# Nanobody variants against an MmcQ/YjbR family DNA-binding protein

The starting design is a nanobody (VHH) that lays its CDR loops and part of its framework against a mostly helical face of the target, an MmcQ/YjbR family DNA-binding protein. All binding outcomes are computed from predicted structures, and nothing is measured.

Target sequence: MDRKELEEFIQTAYETEPDRPWAKYPDYLVFRHRKNKKWFALLMNVPANKLGLQGEEGLDIVNLKCDPVLVSSLCREPGFFPAYHMSKTKWISVALDGTVPEDQIRMLLDMSFEATREKNRH

Starting design: QVQLQESGGGLVQPGGSLRLSCAASGFTIEDHIMSWVRQAPGEGREWVSSIMVGSGRTFYAKSVKGRFTIARDNVKNTLYLLMDSLKSDDTAVYYCAKLEGTSVSDSNSWGQGTQVTVSS

In silico complex, binder last:
Amino acid sequence: MDRKELEEFIQTAYETEPDRPWAKYPDYLVFRHRKNKKWFALLMNVPANKLGLQGEEGLDIVNLKCDPVLVSSLCREPGFFPAYHMSKTKWISVALDGTVPEDQIRMLLDMSFEATREKNRH
Amino acid sequence: QVQLQESGGGLVQPGGSLRLSCAASGFTIEDHIMSWVRQAPGEGREWVSSIMVGSGRTFYAKSVKGRFTIARDNVKNTLYLLMDSLKSDDTAVYYCAKLEGTSVSDSNSWGQGTQVTVSS
């Protein structure tokens, strides 16, 4: 799954539009819940060496809220990284270059969405 | 008041099968992401499998995919892990957990565990 496919999937599946909160980084997108405004997905393009890979070419990633046990388990696998830019114990960075199977990206996206949504009526 | 009680662990030979159960009380498992997590001696906790809210879509760690099956019975409020083709590397304490943005170390988020030992 690439970045364009993920953007379209998120907008359709969760009925939300992205924000671009940083004028200096127009390619950075944030998806948030309508109700509570919490972020559940952050799309970025980062140099590969900032993720511990070789080279300086940009890599599309998504940051997703993720339980620390899941972060530690998944970061043993290719395409998963401790979160860039965000808490490394509560978020995970996922490569959007085809390394990670689409069903795993969708699982983590669903988990991030559920972890950040309002569960009860206030 | 949230409680999770695992059972069904035991000693089994390589290639054998076990079914783990997790009885839940104090909440409805169908309304939450439910997971199995395991911990081998001297290691950190490892995610094994999850089942999603409502639809019941299932996901597996690479190490267990094709061998393990997660399921839930919403009438009995019980989560299951069917383990086939067991290997020595599967030896661990297995915990049922509610990982939906809650800490696995929270006593209300997971049970006391059940031991699975795979040895020849």
């Amino acid at each position: 799954m690439d970045r364009k496919e993920l953007e379209e999937f998120i907008q359709t599946a969760y009925e939300t539009e992205p924000d671009r909160p940083w004028a200096k980084y127009p390619d950075y997108l944030v998806f948030r819940h309508r109700k509570n405004k919490k972020w559940f997905a952050l799309l970025m393009n980062v140099p590969a060496n900032k993720l511990g890979l070789q080279g300086e070419e940009g890599l599309d990633i998504v940051n997703l809220k993720c339980d620390p046990v899941l972060v530690s388990s998944l970061c043993r696998e290719p395409g998963f990284f401790p979160a860039y830019h965000m808490s490394k114990t509560k978020w995970i960075s996922v490569a959007l270059d085809g390394t990670v199977p689409e069903d795993q990206i969708r699982m983590l996206l669903d988990m991030s969405f559920e972890a950040t949504r309002e569960k009860n009526r206030h | 008041q949230v409680q999770l009680q695992e059972s069904g662990g035991g000693l089994v030979q390589p290639g054998g099968s076990l079914r783990l159960s997790c009885a839940a009380s104090g909440f409805t498992i169908e309304d939450h992401i439910m997971s199995w997590v395991r911990q081998a001696p001297g290691e950190g906790r490892e995610w094994v499998s999850s089942i999603m809210v409502g639809s019941g879509r299932t996901f597996y760690a690479k190490s267990v995919k094709g061998r393990f099956t997660i399921a839930r019975d919403n009438v009995k409020n019980t989560l299951y892990l069917l383990m086939d083709s067991l290997k020595s590397d599967d030896t661990a304490v297995y915990y049922c957990a509610k990982l939906e943005g809650t800490s696995v170390s929270d006593s209300n988020s997971w049970g006391q565990g059940t031991q699975v030992t795979v040895s020849s």

Numbering is sequential along each chain and follows no antibody scheme. From the framework, Val37 and Arg45 rest on target Val69, while Trp47 covers target Leu70 and Met107 and makes a backbone hydrogen bond to target Ser73. Binder Lys65 forms a salt bridge with target Asp103. Ile33 of CDR1 lies against target Met111 and Glu114. In CDR2, Met52 meets target Asp110 and Met111, and Phe59 meets target Asp103 and Met107. Glu100 of CDR3 reaches target Lys119.

Each variant is made from the best design so far, called the baseline, and compared with it.

1. Applied to this binder, the CDR1 mutation Ile33 to Tyr is predicted to be detrimental to binding. Isoleucine fits against target Met111 and Glu114, whereas with tyrosine the nanobody cannot be placed reliably. The large phenol ring may need more room than this spot on the helix offers. Ile33 stays.

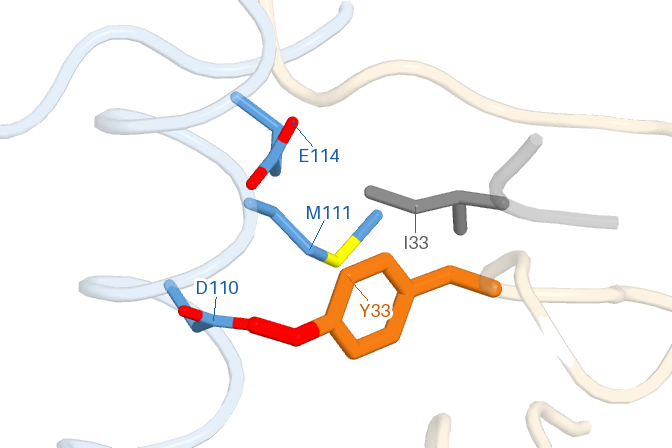
Ile33 to Tyr beside target Asp110, Met111 and Glu114, with the old side chain in gray, the new one in orange and target residues in blue. In every panel, a dashed line is a polar contact in that particular model; the description keeps to bonds found in a majority of the models.

2. When Ile33 is changed to Leu, predicted affinity decreases. No dependable model of the complex emerges to show what becomes of the contacts with target Met111 and Glu114. Leucine matches isoleucine in size but branches one carbon farther from the backbone, which suggests that shape matters here. The baseline is unchanged.

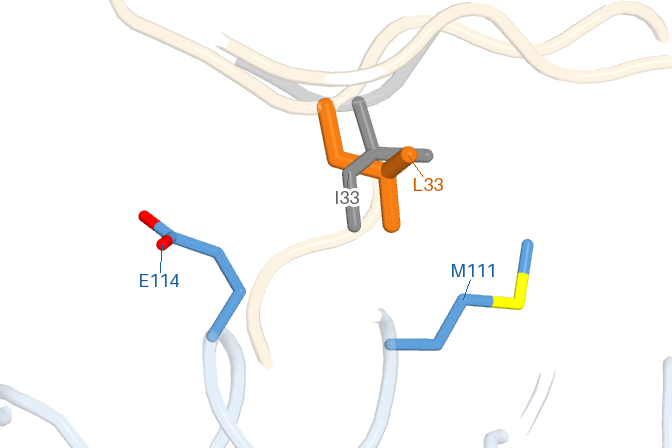
Ile33 to Leu, with target Met111 and Glu114.

3. Taken alone, the Ile33 to Met variant is expected to bind less tightly than the baseline. Its position on the target is again uncertain. Methionine is hydrophobic but unbranched and flexible, so it may lack the firm surface that isoleucine presents to target Met111 and Glu114. The mutation is dropped.

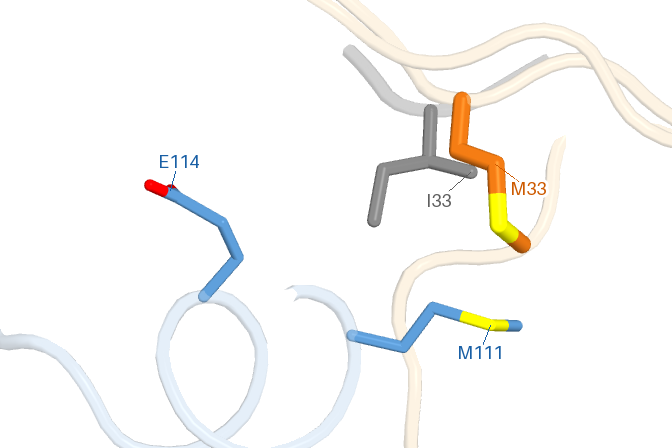
Ile33 to Met, with target Met111 and Glu114.

4. Together, Ser50 to Tyr in CDR2 and Val104 to Gln in CDR3 are predicted to harm binding. In the baseline, Ser50 only grazes target Met111, and Val104 is as lightly engaged with target Asp67. The variant has no well-defined binding mode. Crowding by the ring or the added polarity of glutamine could be responsible, but the pair does not separate them. Neither is kept.

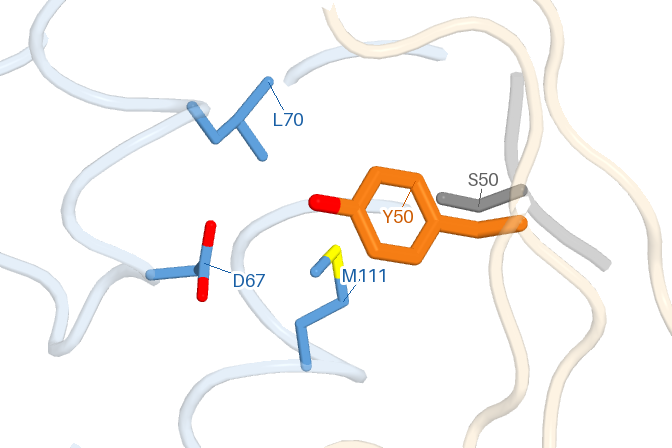
Ser50 to Tyr near target Asp67, Leu70 and Met111.

5. With Arg57 to Tyr and Phe59 to Val, both in CDR2, computed affinity falls sharply. Beforehand, Arg57 brushes target Asp110 and Phe59 rests on target Asp103 and Met107. Afterward, the arrangement is too uncertain to read. The pair removes a positive charge near an aspartate, puts a ring in its place and shrinks a hydrophobic contact residue, any of which might contribute. The baseline stands.

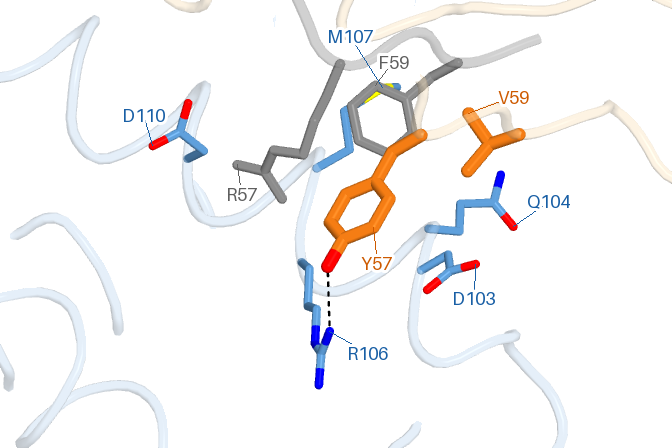
Phe59 to Val and Arg57 to Tyr, with target Asp103, Gln104, Arg106, Met107 and Asp110.

6. On its own, Ser50 to Phe gives a variant that is modelled to bind more weakly than the baseline. Serine's light touch on target Met111 gives way to a complex with no trustworthy geometry. A ring at this position is therefore unfavorable even without a second mutation, plausibly because it crowds the interface. Ser50 remains.

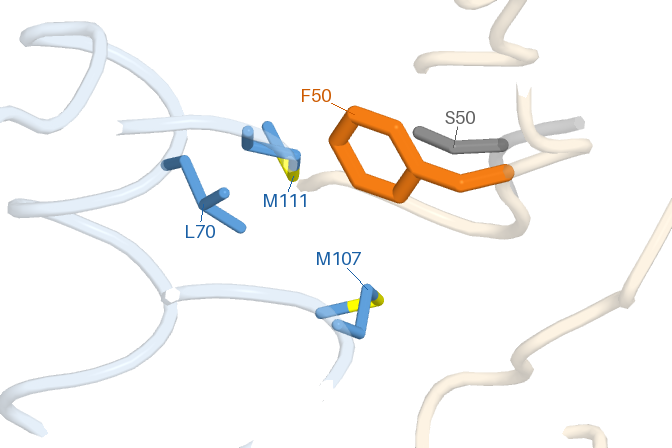
Ser50 to Phe near target Leu70, Met107 and Met111.

7. Applied together, Arg57 to Asn and Phe59 to Ile are predicted to be roughly neutral for binding. Asn57 loses arginine's marginal contact with target Asp110. Ile59 still meets target Met107 and trades target Asp103 for Gln104, while binder Trp47 comes away from that methionine. An aromatic side chain thus appears dispensable at position 59, at least in this pairing. With no clear gain, neither mutation is carried forward.

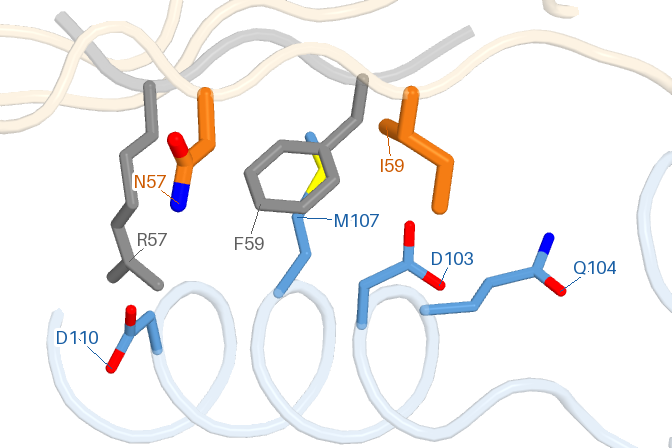
Phe59 to Ile and Arg57 to Asn, with target Asp103, Gln104, Met107 and Asp110.

8. After Ile33 to Val, affinity is expected to stay about where it is. The shorter side chain only skims target Met111 and no longer lies against target Glu114. Valine shares isoleucine's branch at the beta carbon, which tyrosine, leucine and methionine all lack, so that compact shape may count for more than the extent of contact. The baseline keeps Ile33.

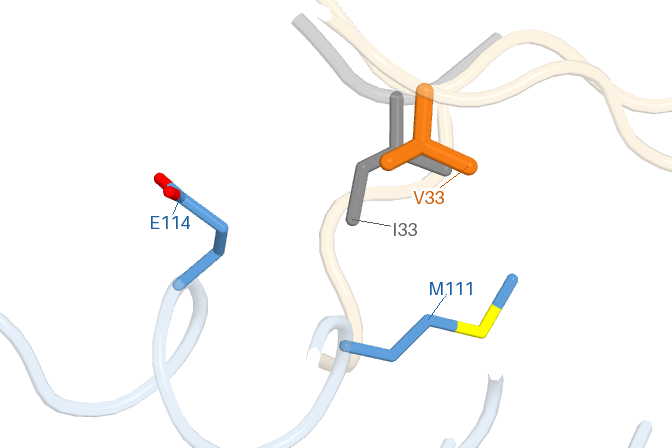
Ile33 to Val, with target Met111 and Glu114.

9. The variant combining Ser50 to Leu with Leu99 to Ile in CDR3 is modelled to bind about as tightly as the baseline. Leu50 settles against target Met107 and Met111, going well beyond serine's faint contact. Ile99 stays at the fringe of target Asp67 and also brushes target Met111, and binder Thr102 now meets the target's Lys65. Position 50 seems able to hold an aliphatic side chain, though the contacts do not explain why the extra packing brings no benefit. Both mutations are left behind.

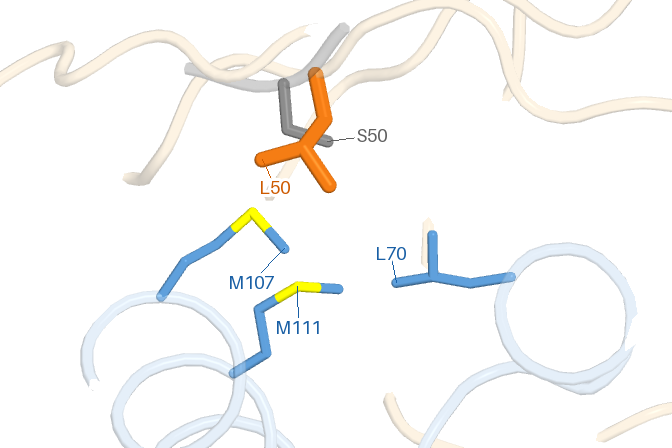
Ser50 to Leu near target Leu70, Met107 and Met111.

10. In this binder, Gly101 to Glu in CDR3 is predicted to make little difference to binding. Glutamate turns a glancing contact with target Ala115 into a fuller one. Alanine's methyl group offers the carboxylate no polar partner, which may be why the added contact is worth little. Gly101 is retained.

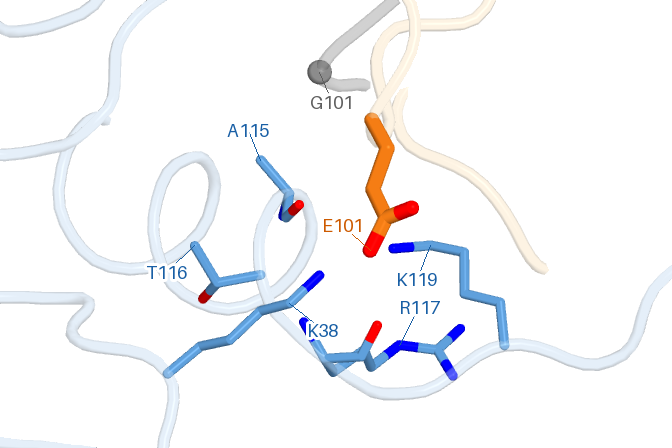
Gly101 to Glu, with target Lys38, Ala115, Thr116, Arg117 and Lys119.

11. With Ser50 to His, predicted affinity drops steeply. Serine sits just within reach of target Met111, but histidine leaves the nanobody without a credible placement. All three rings tried here fare poorly. Histidine may add the cost of burying polar atoms beside a hydrophobic patch to that of fitting a rigid ring. The starting design is still the baseline.

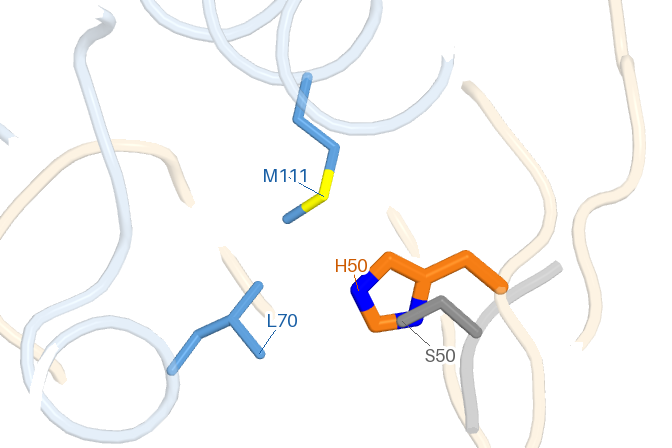
Ser50 to His near target Leu70 and Met111.

12. The variant carrying Val53 to Thr in CDR2 and Leu99 to Phe is expected to bind more tightly than the baseline. Position 53 has no consistent contact with the target before or after. Phe99 lies against target Asp67, which leucine hardly reaches. The broader surface of the ring is a plausible source of the gain, although neither mutation is tested alone. Both enter the new baseline.

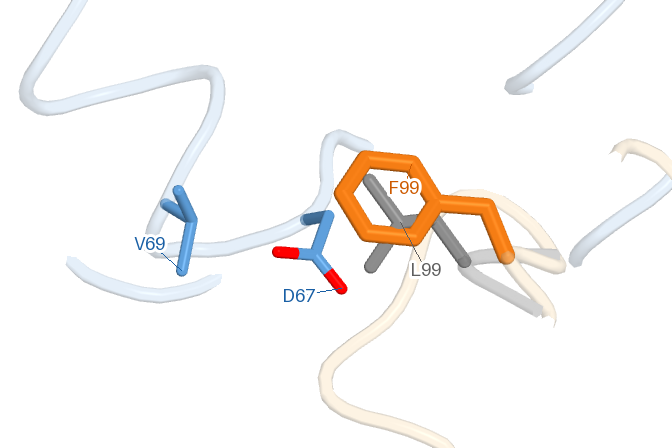
Leu99 to Phe, with target Asp67 and Val69.

13. Applied to this baseline, Thr102 to Gly and Val104 to Met in CDR3 are predicted to benefit binding. Neither old residue holds a steady contact in the baseline. Met104 now lies along target Asp67 and Val69 and makes a backbone hydrogen bond to the aspartate, while Gly102 lightly touches target Asp67 and Ala115. The nanobody also shifts: its Trp47 picks up target Leu74, its Phe59 rests on target Asp103 as it does in the starting design, and its Lys62 gains a backbone hydrogen bond to target Glu77. In exchange, binder Ile33 leaves target Glu114, and binder Lys65 loses its salt bridge with target Asp103. Glycine's flexibility and methionine's reach may help the loop seat itself, but their shares are unknown. Both are carried forward.

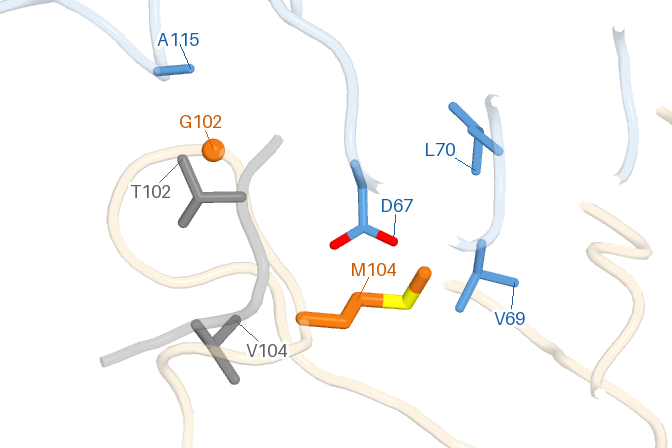
Val104 to Met and Thr102 to Gly, with the old binder laid onto the new pose beside target Asp67, Val69, Leu70 and Ala115.

14. With Met104 to Gly and Ser105 to Gly, computed affinity decreases. Gly104 merely grazes target Pro68, giving up methionine's contacts with target Asp67 and Val69, and Gly105 loses serine's slight contact with that aspartate. Binder Asn108 gains a hydrogen bond to target Asp67 as binder Ser103 loses one. The links from binder Trp47 to target Leu74 and from binder Lys62 to target Glu77 also go. Lost side-chain packing and a floppier loop are both likely costs. Met104 and Ser105 stay.

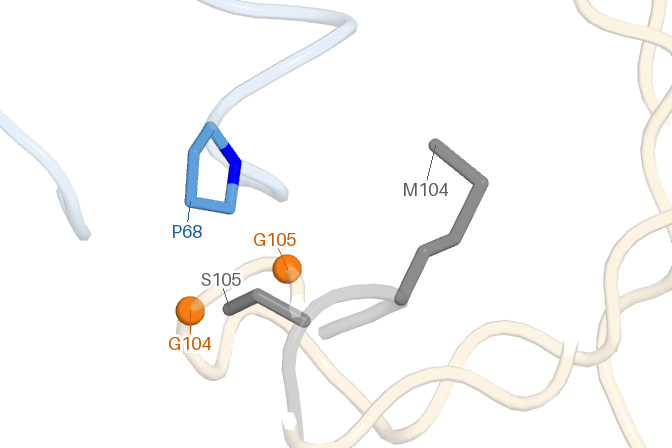
Met104 to Gly and Ser105 to Gly, with the old binder laid onto the new pose beside target Pro68.

15. Taken alone, the Phe59 to Met variant is predicted to bind more tightly than the baseline. Where phenylalanine contacts target Asp103 and Met107, methionine runs along target Gln104, Met107, Leu108 and Met111. Binder Trp47 adds packing against target Ser73, and binder Arg57 against target Met107. A flexible hydrophobic chain probably follows this helix more closely than a flat ring does. The mutation is kept.

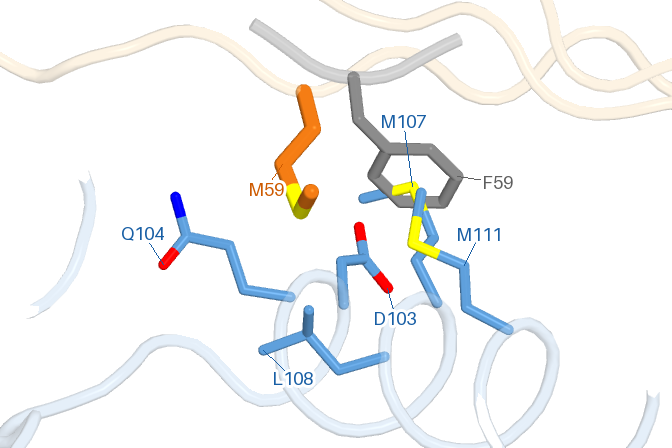
Phe59 to Met, with target Asp103, Gln104, Met107, Leu108 and Met111.

The best design overall carries Val53 to Thr, Phe59 to Met, Leu99 to Phe, Thr102 to Gly and Val104 to Met. Its interface is modelled with confidence, and it is predicted to bind far better than the starting design.

Final design: QVQLQESGGGLVQPGGSLRLSCAASGFTIEDHIMSWVRQAPGEGREWVSSIMTGSGRTMYAKSVKGRFTIARDNVKNTLYLLMDSLKSDDTAVYYCAKFEGGSMSDSNSWGQGTQVTVSS

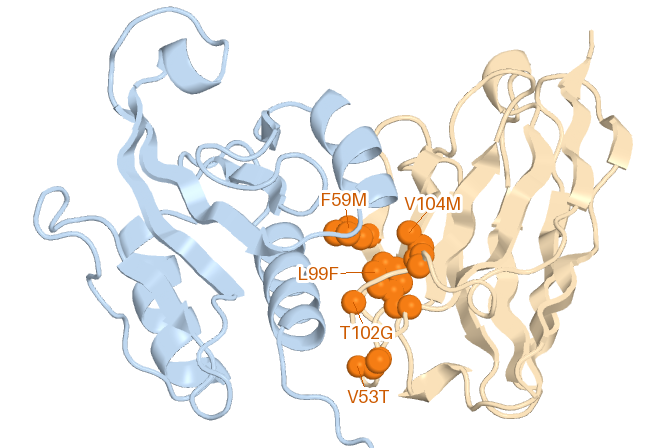
The whole final complex, with the target in pale blue, the binder in pale orange and the side chains that differ from the start as orange spheres.

Against this target, the predictions favor hydrophobic cover for two helical patches. Around target Met107 and Met111, that cover comes from binder Ile33, Met52, Met59 and Phe99, the last of which rests on target Met111 in the final complex. Across target Val69, Leu70 and Leu74, it comes from binder Trp47 and Met104, with Arg45 alongside. Polar contacts border these patches: binder Glu46 and Arg57 form salt bridges with target Arg76 and Asp110, respectively, and hydrogen bonds join binder Lys62 to target Glu77 and binder Ser103 and Met104 to target Asp67.

On the binder, the predictions favor a compact beta-branched residue at 33, serine or possibly leucine at 50, and methionine at 59. Phenylalanine at 99, glycine at 102 and methionine at 104 are also favored, though only on the evidence of paired mutations. The predictions argue against rings at 50, against tyrosine, leucine or methionine at 33, against pairing Tyr57 with Val59, and against reducing both 104 and 105 to glycine.